The target is an ECF-subfamily RNA polymerase sigma-70 factor from Marinilabiliaceae.

Target sequence: MQQPPYPEKKLFAQIANGDEKAFEKLFRLFYPMLVNYAVKYLNDREIAENVVQEMFVSIWEKREALKVDNPRAYLMRAVTNRCFNELKSKKLFYDVDDFQIPEVDQDIPDESLIAEVQSVISMLPEQRQKIFRMSRFEGMKYKEIAERLGLSVKTVEAQMGKALQFLREQLPIKIKESGKGFSN

Starting binder: DYKKHPLAHLLYGPPPDASPEEVEKSKRLMEENGVNYDDYIKYRQDLNGSFEKLKNRLKKKAGFKS

A model of the two together, with the target as the first chain:
Amino acid sequence: MQQPPYPEKKLFAQIANGDEKAFEKLFRLFYPMLVNYAVKYLNDREIAENVVQEMFVSIWEKREALKVDNPRAYLMRAVTNRCFNELKSKKLFYDVDDFQIPEVDQDIPDESLIAEVQSVISMLPEQRQKIFRMSRFEGMKYKEIAERLGLSVKTVEAQMGKALQFLREQLPIKIKESGKGFSN
Amino acid sequence: DYKKHPLAHLLYGPPPDASPEEVEKSKRLMEENGVNYDDYIKYRQDLNGSFEKLKNRLKKKAGFKS
């Protein structure tokens, strides 16, 4: 088998077995970039750091169930999803108490990426989309999803894996030398 | 070869032995993707503290000993 182009894929397999040094290595590889990426959405470094920290906690908690083919795409999508949940939570607070909630949410610099994520999620088959939204937007653990939907945990894992692969393929989370693709 | 991969420049910044041209390319790539280069370098230097914060969160939850 050829050497994979993403050597960090081995780290997820090691993390699944409880390898704490592999987990630290994954953190050191991605944390700075992921925080700077999250700042683009949240316009608040403290909140961005918290979001990324919670994502890494989730990775460790779910480590045995994670099957990650493209670690970078997975991490970028996980951070994007959590940023979206953070924006939604702020919007709910301000809708109740503050008429000017758009000023806080509208300061997020890359609304087109959020809209694109939602559009791509909408392309998923109905059951896969439901499972994905239950996991990423409602914060349900796979066992809870499986119980709620009458599915095995393995089925939920497989559906999430396919959803994440589709999102990785369809989302323009790409590094562009000019950077102009982000503004579109 | 990570030195030639655009993703490695965005994730890690320029390698320590990068030529001046590669450093400038990495800086431009980061800034064009909304990443302030100077803030990124400063943040990278604080990485040990950030991992200690993560370890503290994990000690309450899931069998993380380090």

All the structures and binding effects described here are predicted by computer, and none is a laboratory measurement.

## L11I

What happens when binder L11, which rests against target M33 from the first helix, becomes isoleucine? The variant ranks about the same, and the starting design stays. The binder shifts so that I11 meets target L29, while its Y40 and Y43 lose some contacts. Trading one hydrophobic neighbor for another seems to gain nothing.

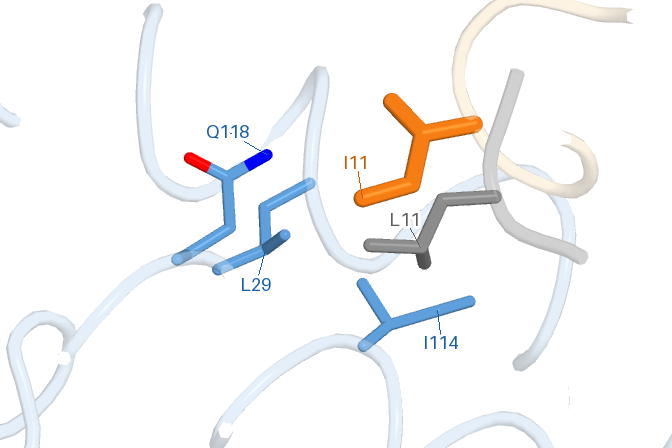
L11I near target L29, I114 and Q118, with the old binder laid onto the new pose; the old side chain is gray, the new one orange and the target's residues blue. Here and below, any dashes link polar atoms that lie close in one sampled model; a bond that most other predictions lack is treated as absent in the text.

## L7E, N48E, L54H, F64V

Can the interface take two new acids, a histidine and a valine? Binder L7 touches target I175, and N48 hydrogen-bonds to target R28. The binder's L54 sits against target F23, F27 and F56, and its F64 against E20, F23 and W60.

This variant ranks worse, and the model cannot place it reliably. Making L54 polar and shrinking F64 could both weaken the cover over the target's aromatic rings, though no single mutation can be blamed.

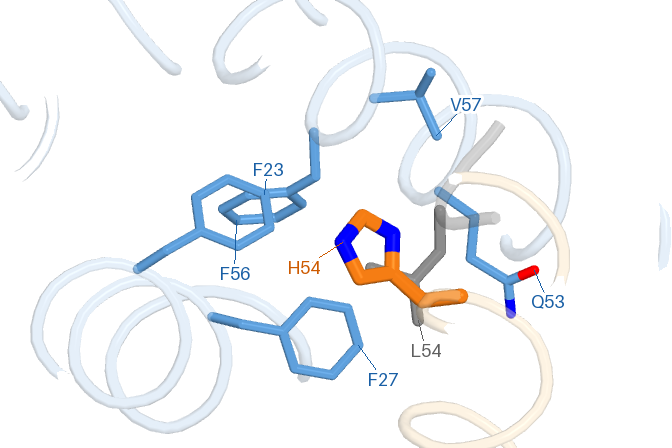
L54H with target F23, F27, Q53, F56 and V57.

## Y40F

Does the hydroxyl of binder Y40 matter? This third-helix tyrosine lies against target P32 and N36. With phenylalanine there, the ranking is essentially unchanged, and the mutation is not kept. The pose moves, F40 has no consistent partner, and binder Y43 loses its hydrogen bond to target E49, so these contacts appear dispensable.

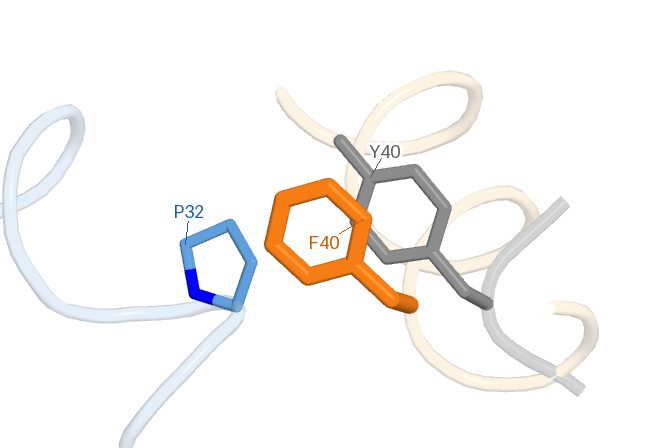
Y40F near target P32, with the old binder laid onto the new pose.

## L29A, Y43F, L54N, K61L

How does the binder respond to a reshuffling of its polar groups? Its L29 has no regular contact, while its Y43 hydrogen-bonds to target Y31 and E49. Binder L54 occupies the aromatic patch, and K61 forms a salt bridge with target E61.

The modelled interface deteriorates, leaving no trustworthy pose. The mutations remove a hydroxyl and a charge that had partners, and put an amide on a hydrophobic surface. Any of these could contribute.

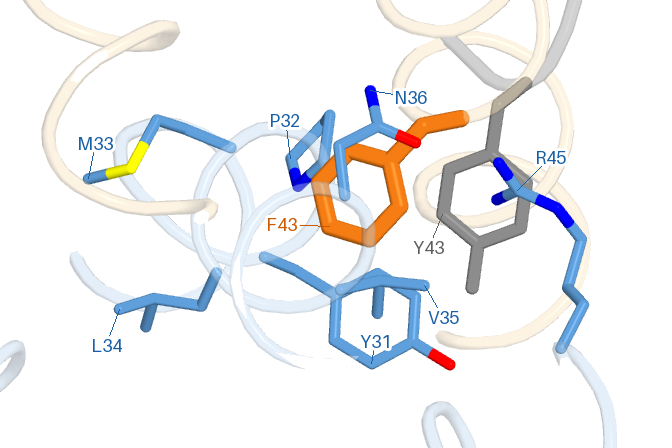
Y43F laid onto the earlier pose, near target Y31, P32, V35, N36 and R45.

## L7F, L54Y, K61Q

What about aromatic rings in place of two leucines, plus a neutral glutamine? Binder L7 contacts target I175, L54 nestles against target F23, F27 and F56, and K61 pairs with target E61.

The variant is expected to be a weaker binder, and its placement is uncertain. Tyrosine may be too bulky for position 54. Histidine and asparagine also appeared there in poorer variants, which suggests leucine suits the site, although each came with other mutations.

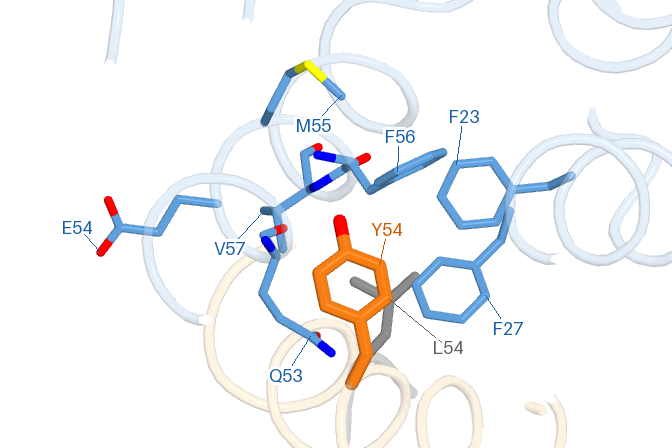
L54Y laid onto the earlier pose, near target F23, F27, Q53, F56 and V57.

## L29K

What does lysine do at binder L29, a second-helix position with no lasting target contact? It ranks far better, and L29K becomes the best design so far.

The pose shifts, and the first helix finds new partners: binder Y2 meets target M33, L7 meets I173, and L10 meets F132. The binder's Y40 and Y43 give up some contacts. K29 itself lies near target R168, a like charge, so its own contacts do not explain the gain. It may act indirectly, by favoring the new arrangement.

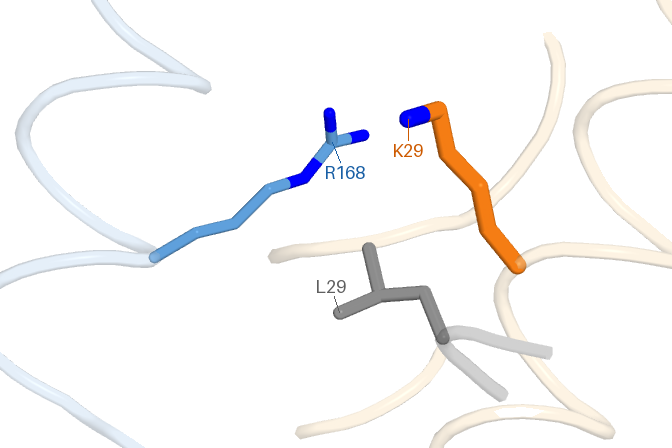
L29K near target R168, with the old binder laid onto the new pose.

## L10P, S50N, F51Y

How does a first-helix proline fare alongside two third-helix mutations? Binder L10 touches target F132, R136 and F137, with a backbone hydrogen bond to R136. Binder S50 lies against target F27 and Y31, and F51 against target E24 and F27.

The combination ranks worse. In a shifted pose, P10 loses its hold on the target and N50 leaves F27, while Y51 keeps both neighbors. Proline is a plausible culprit, since it can distort a helix, and binder Y2, L7 and L11 also lose contacts.

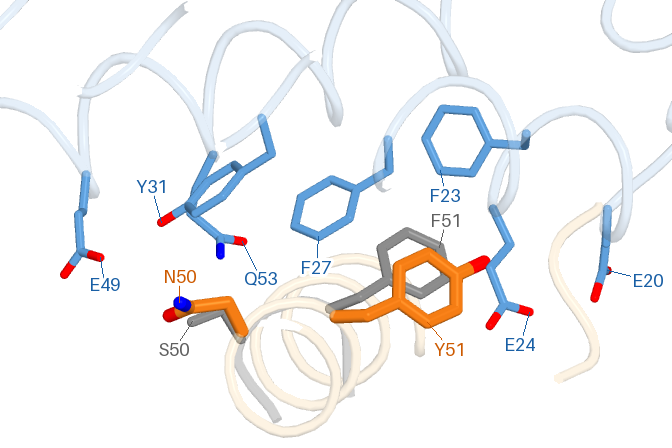
S50N and F51Y near target F23, E24, F27, Y31 and Q53, with the old binder laid onto the new pose.

## L7M, L11F, L47K

Are these three binder leucines replaceable? L7 touches target I173, L11 touches target L167 and I173, and L47 sits among target F27, R28, Y31 and P32.

Predicted binding is far weaker, and no dependable pose emerges. Lysine at 47 would bring a positive charge into a largely nonpolar site beside target R28, and phenylalanine at 11 may crowd its neighbors. Their effects cannot be separated here.

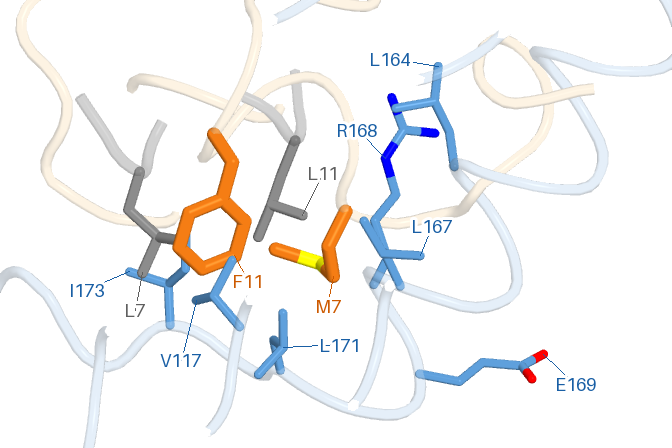
L11F and L7M laid onto the earlier pose, near target V117, L167, R168, L171 and I173.

## Y2W, P6K, G13A, A62Y

What comes of enlarging side chains toward both ends of the binder? Its Y2 touches target M33 and N36, and its P6 has no stable partner. Binder G13 and A62, both in loops, make backbone hydrogen bonds to target R136 and W60, respectively.

The modelled interface improves, and all four mutations are carried forward. W2 also reaches target P32, D110 and L113, and Y62 adds contacts with target V57 and E61. A13 keeps its hydrogen bond, and K6 only grazes the target. Binder K3 gains a salt bridge to target D110, though L10 loses some packing. The broader aromatic surfaces probably help, and removing proline may steady the helix, but none of the four is tested alone.

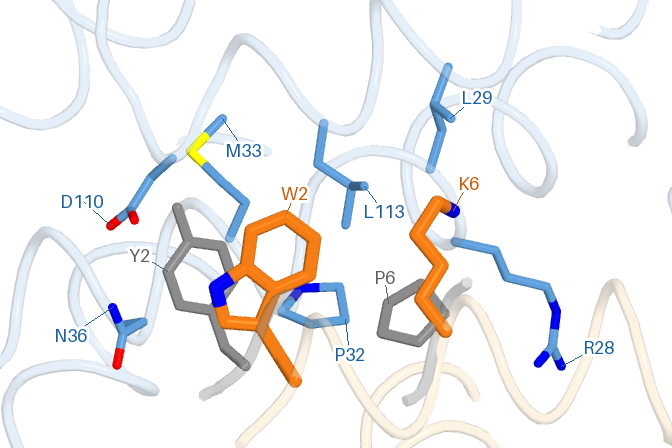
Y2W and P6K with target R28, L29, P32, M33, N36, D110 and L113.

## L11M, D17N, F51H, F64L

Do substitutes of broadly similar size serve as well? Binder L11 now lies against target L167, R168 and L171, and D17 touches target K141. The binder's F51 and F64 both contact target F23, among other residues.

This set ranks worse than the best design so far. H51 loses F23, and L64 has no persistent contact. M11 trades target L167 for I175, while N17 stays by K141. Reduced coverage of the aromatic patch is a likely cost, though the first helix loses contacts too.

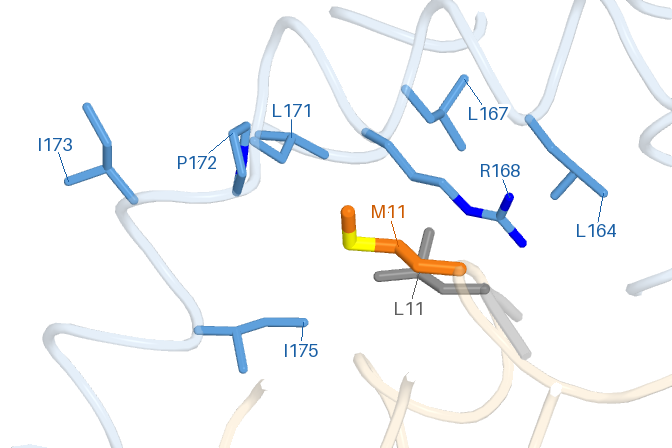
L11M with target L164, L167, R168, L171, I173 and I175.

## K4E, L11A, P15L, K29V

What follows from reversing one charge, removing another and resizing two nonpolar residues? Binder K4 brushes target I173, L11 contacts target L167, R168 and L171, P15 rests on target Y142, and K29 sits near target R168.

The model expects a weaker binder. A11 keeps only its backbone hydrogen bond, and neither E4 nor V29 holds a contact. L15 additionally reaches target L164, evidently without compensating. Alanine probably leaves the site at 11 underfilled, and the variant also discards the lysine that helped at 29.

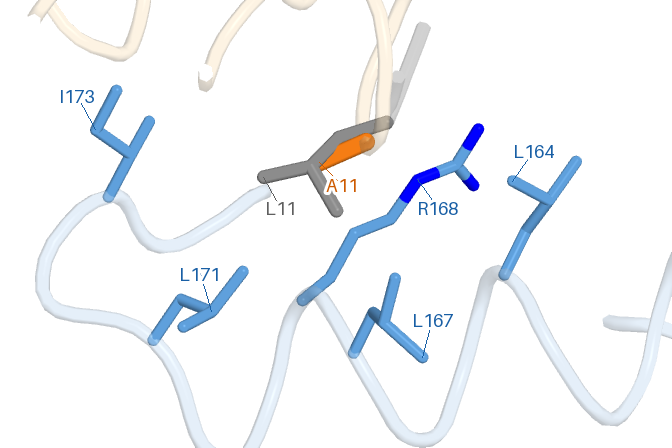
L11A with target L164, L167, R168, L171 and I173.

## H9W

Does a larger ring make a difference at binder H9, which only skims target R136? The ranking hardly moves, so histidine stays. W9 lies against target R136 and F137, with a backbone hydrogen bond to R136, and binder L10 regains target F132. These extra contacts bring no clear predicted benefit.

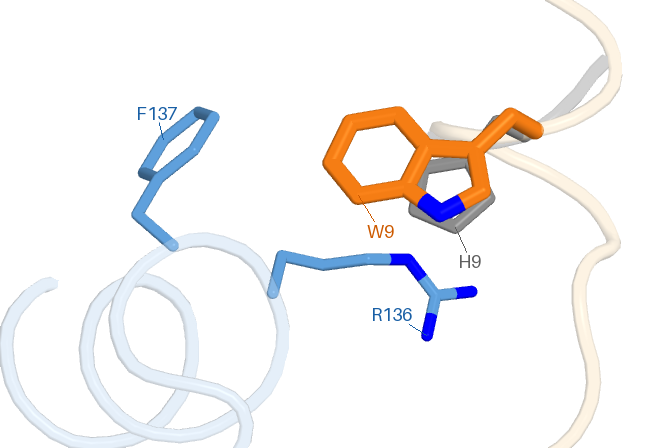
H9W with target R136 and F137.

## E24A, N56K, K61N

Can positions without target partners affect the result? Binder E24, in the second helix, and N56 and K61, in the third, make no sustained contact in the best design so far.

The variant ranks better, and all three mutations are kept. None of the new residues engages the target either. Binder L10 gains target F132, while binder R57 loses target V57. These small changes do not explain the improvement, which might come from helix stability or overall charge.

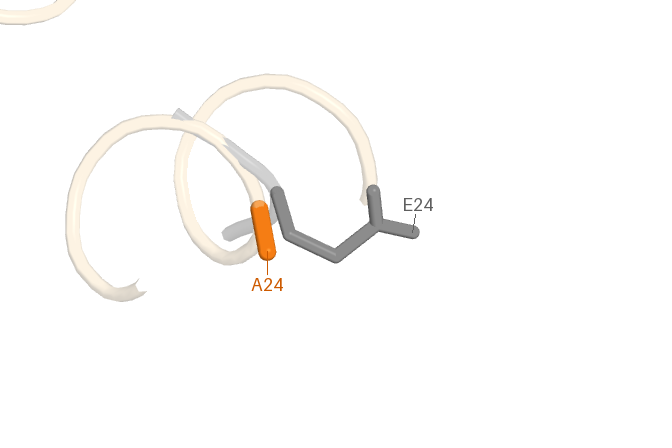
E24A, with no target residue close enough to be drawn.

## F51S, L58N, F64K, K65R

Can polar side chains serve at the binder's C-terminal end? Its F51 covers target F23, E24 and F27, its L58 covers F23, V57 and W60, and its F64 covers E20, F23 and W60. Binder K65 makes a backbone hydrogen bond to target E20.

The modelled interface deteriorates sharply. S51 hydrogen-bonds to target E24 and still touches F27, N58 retains only W60, and K64 and R65 lose their hold. All three former hydrophobic positions abandon target F23, and the new polar contacts apparently cannot replace that burial.

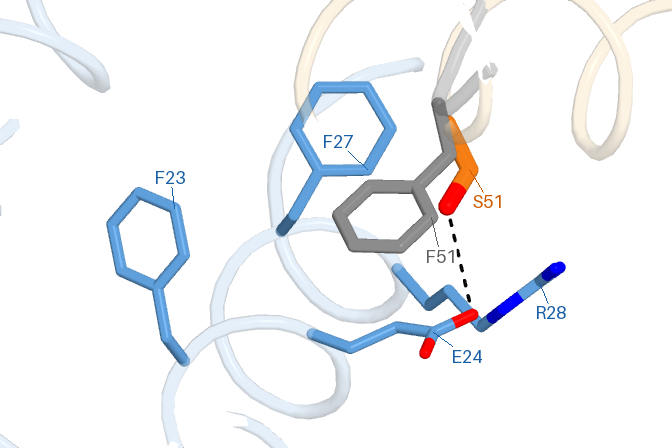
F51S with target F23, E24, F27 and R28.

## K25E

What does a charge reversal do at binder K25, a second-helix residue without a regular target contact? Predicted binding stays about level, and the mutation is not adopted. E25 is likewise unengaged, and binder L10 loses target F132. Charge seems to matter little at this position.

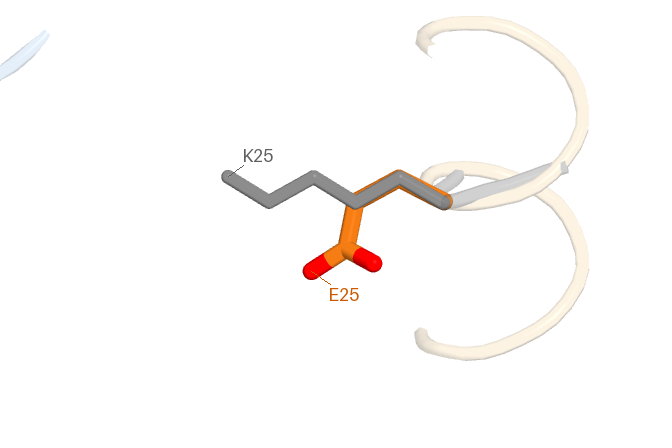
K25E, with no target residue near enough to be shown.

## D17N, N33W, F51Y

How do D17N and F51Y behave when joined by a new tryptophan? Binder D17 touches target K141, N33 lightly contacts target I173, and F51 lies against target F23, E24 and F27.

The variant ranks about the same and is set aside. N17 and Y51 keep their predecessors' contacts, W33 finds no steady partner, and the first helix sheds some packing. Both repeated mutations look tolerable, suggesting that their companions caused the earlier declines.

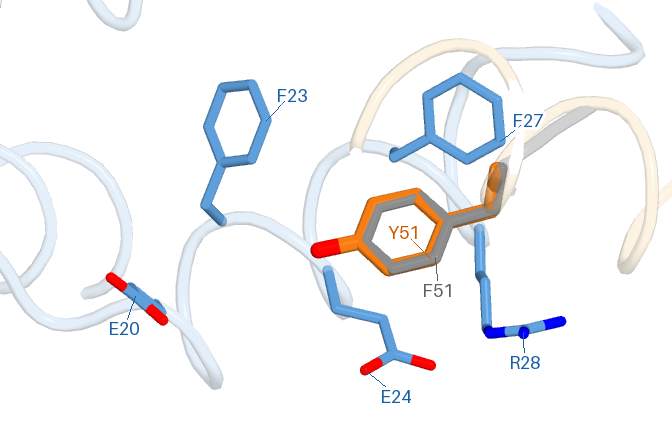
F51Y with target E20, F23, E24, F27 and R28.

## K4D, L7M, L11Q

How does the first helix handle an acid, a methionine and an amide? Binder K4 touches target I173, L7 contacts target L113, L171 and I173, and L11 contacts target L167, R168 and L171.

This variant ranks worse. D4 moves to target I175, and M7 exchanges I173 for V117. Q11 keeps its neighbors and adds a hydrogen bond to the backbone of target L171, but binder W2 loses target L113 and I114. The new bond may not repay the cost of burying an amide, though the other mutations could also be responsible.

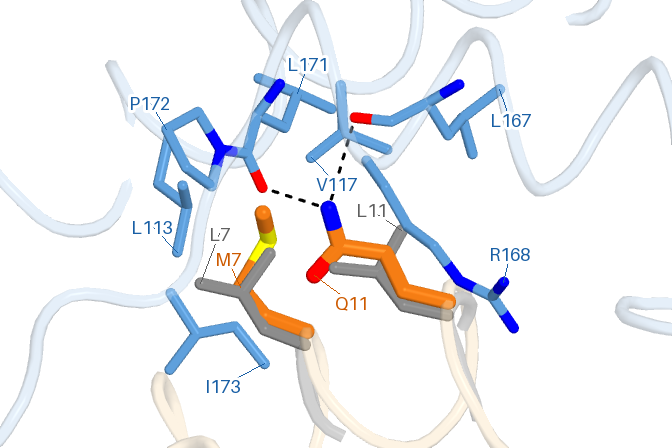
L11Q and L7M with target L113, V117, L167, R168, L171 and I173.

## What this target wants

The best design overall carries Y2W, P6K, G13A, E24A, L29K, N56K, K61N and A62Y. It ranks far better than the start, with a confidently predicted interface.

Final binder: DWKKHKLAHLLYAPPPDASPEEVAKSKRKMEENGVNYDDYIKYRQDLNGSFEKLKKRLKKNYGFKS

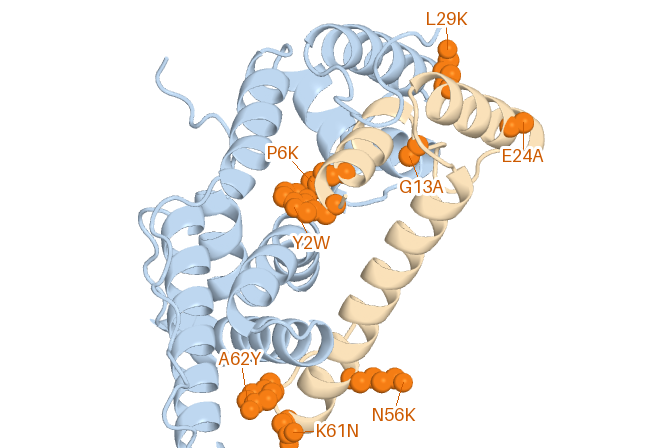
The final complex, with the target pale blue, the binder pale orange and the side chains that differ from the start as orange spheres.

The predictions favor hydrophobic coverage of two regions. In the first, the binder's L47, F51, L54, L58 and F64 cover the surface formed by target F23, F27, Y31, V57 and W60. Leucines and aromatic rings suit it, and tyrosine appears acceptable at 51. Around them, binder N48 hydrogen-bonds to target R28, and Y62 lies over target V57 and E61.

In the second, the binder's L7, L10 and L11 meet target L113, V117, F132, F137, L167, L171 and I173. Nearby, binder W2 spans target M33 and L113, and K3 pairs with target D110. Lysine at binder position 29 is the only mutation that improves the ranking when tested alone, although its role seems indirect.

The predictions argue against polar or much smaller residues at the hydrophobic positions, bulkier rings in place of the leucines, and proline at position 10. These warnings come from grouped mutations, so they are firmer as a pattern than for any one residue.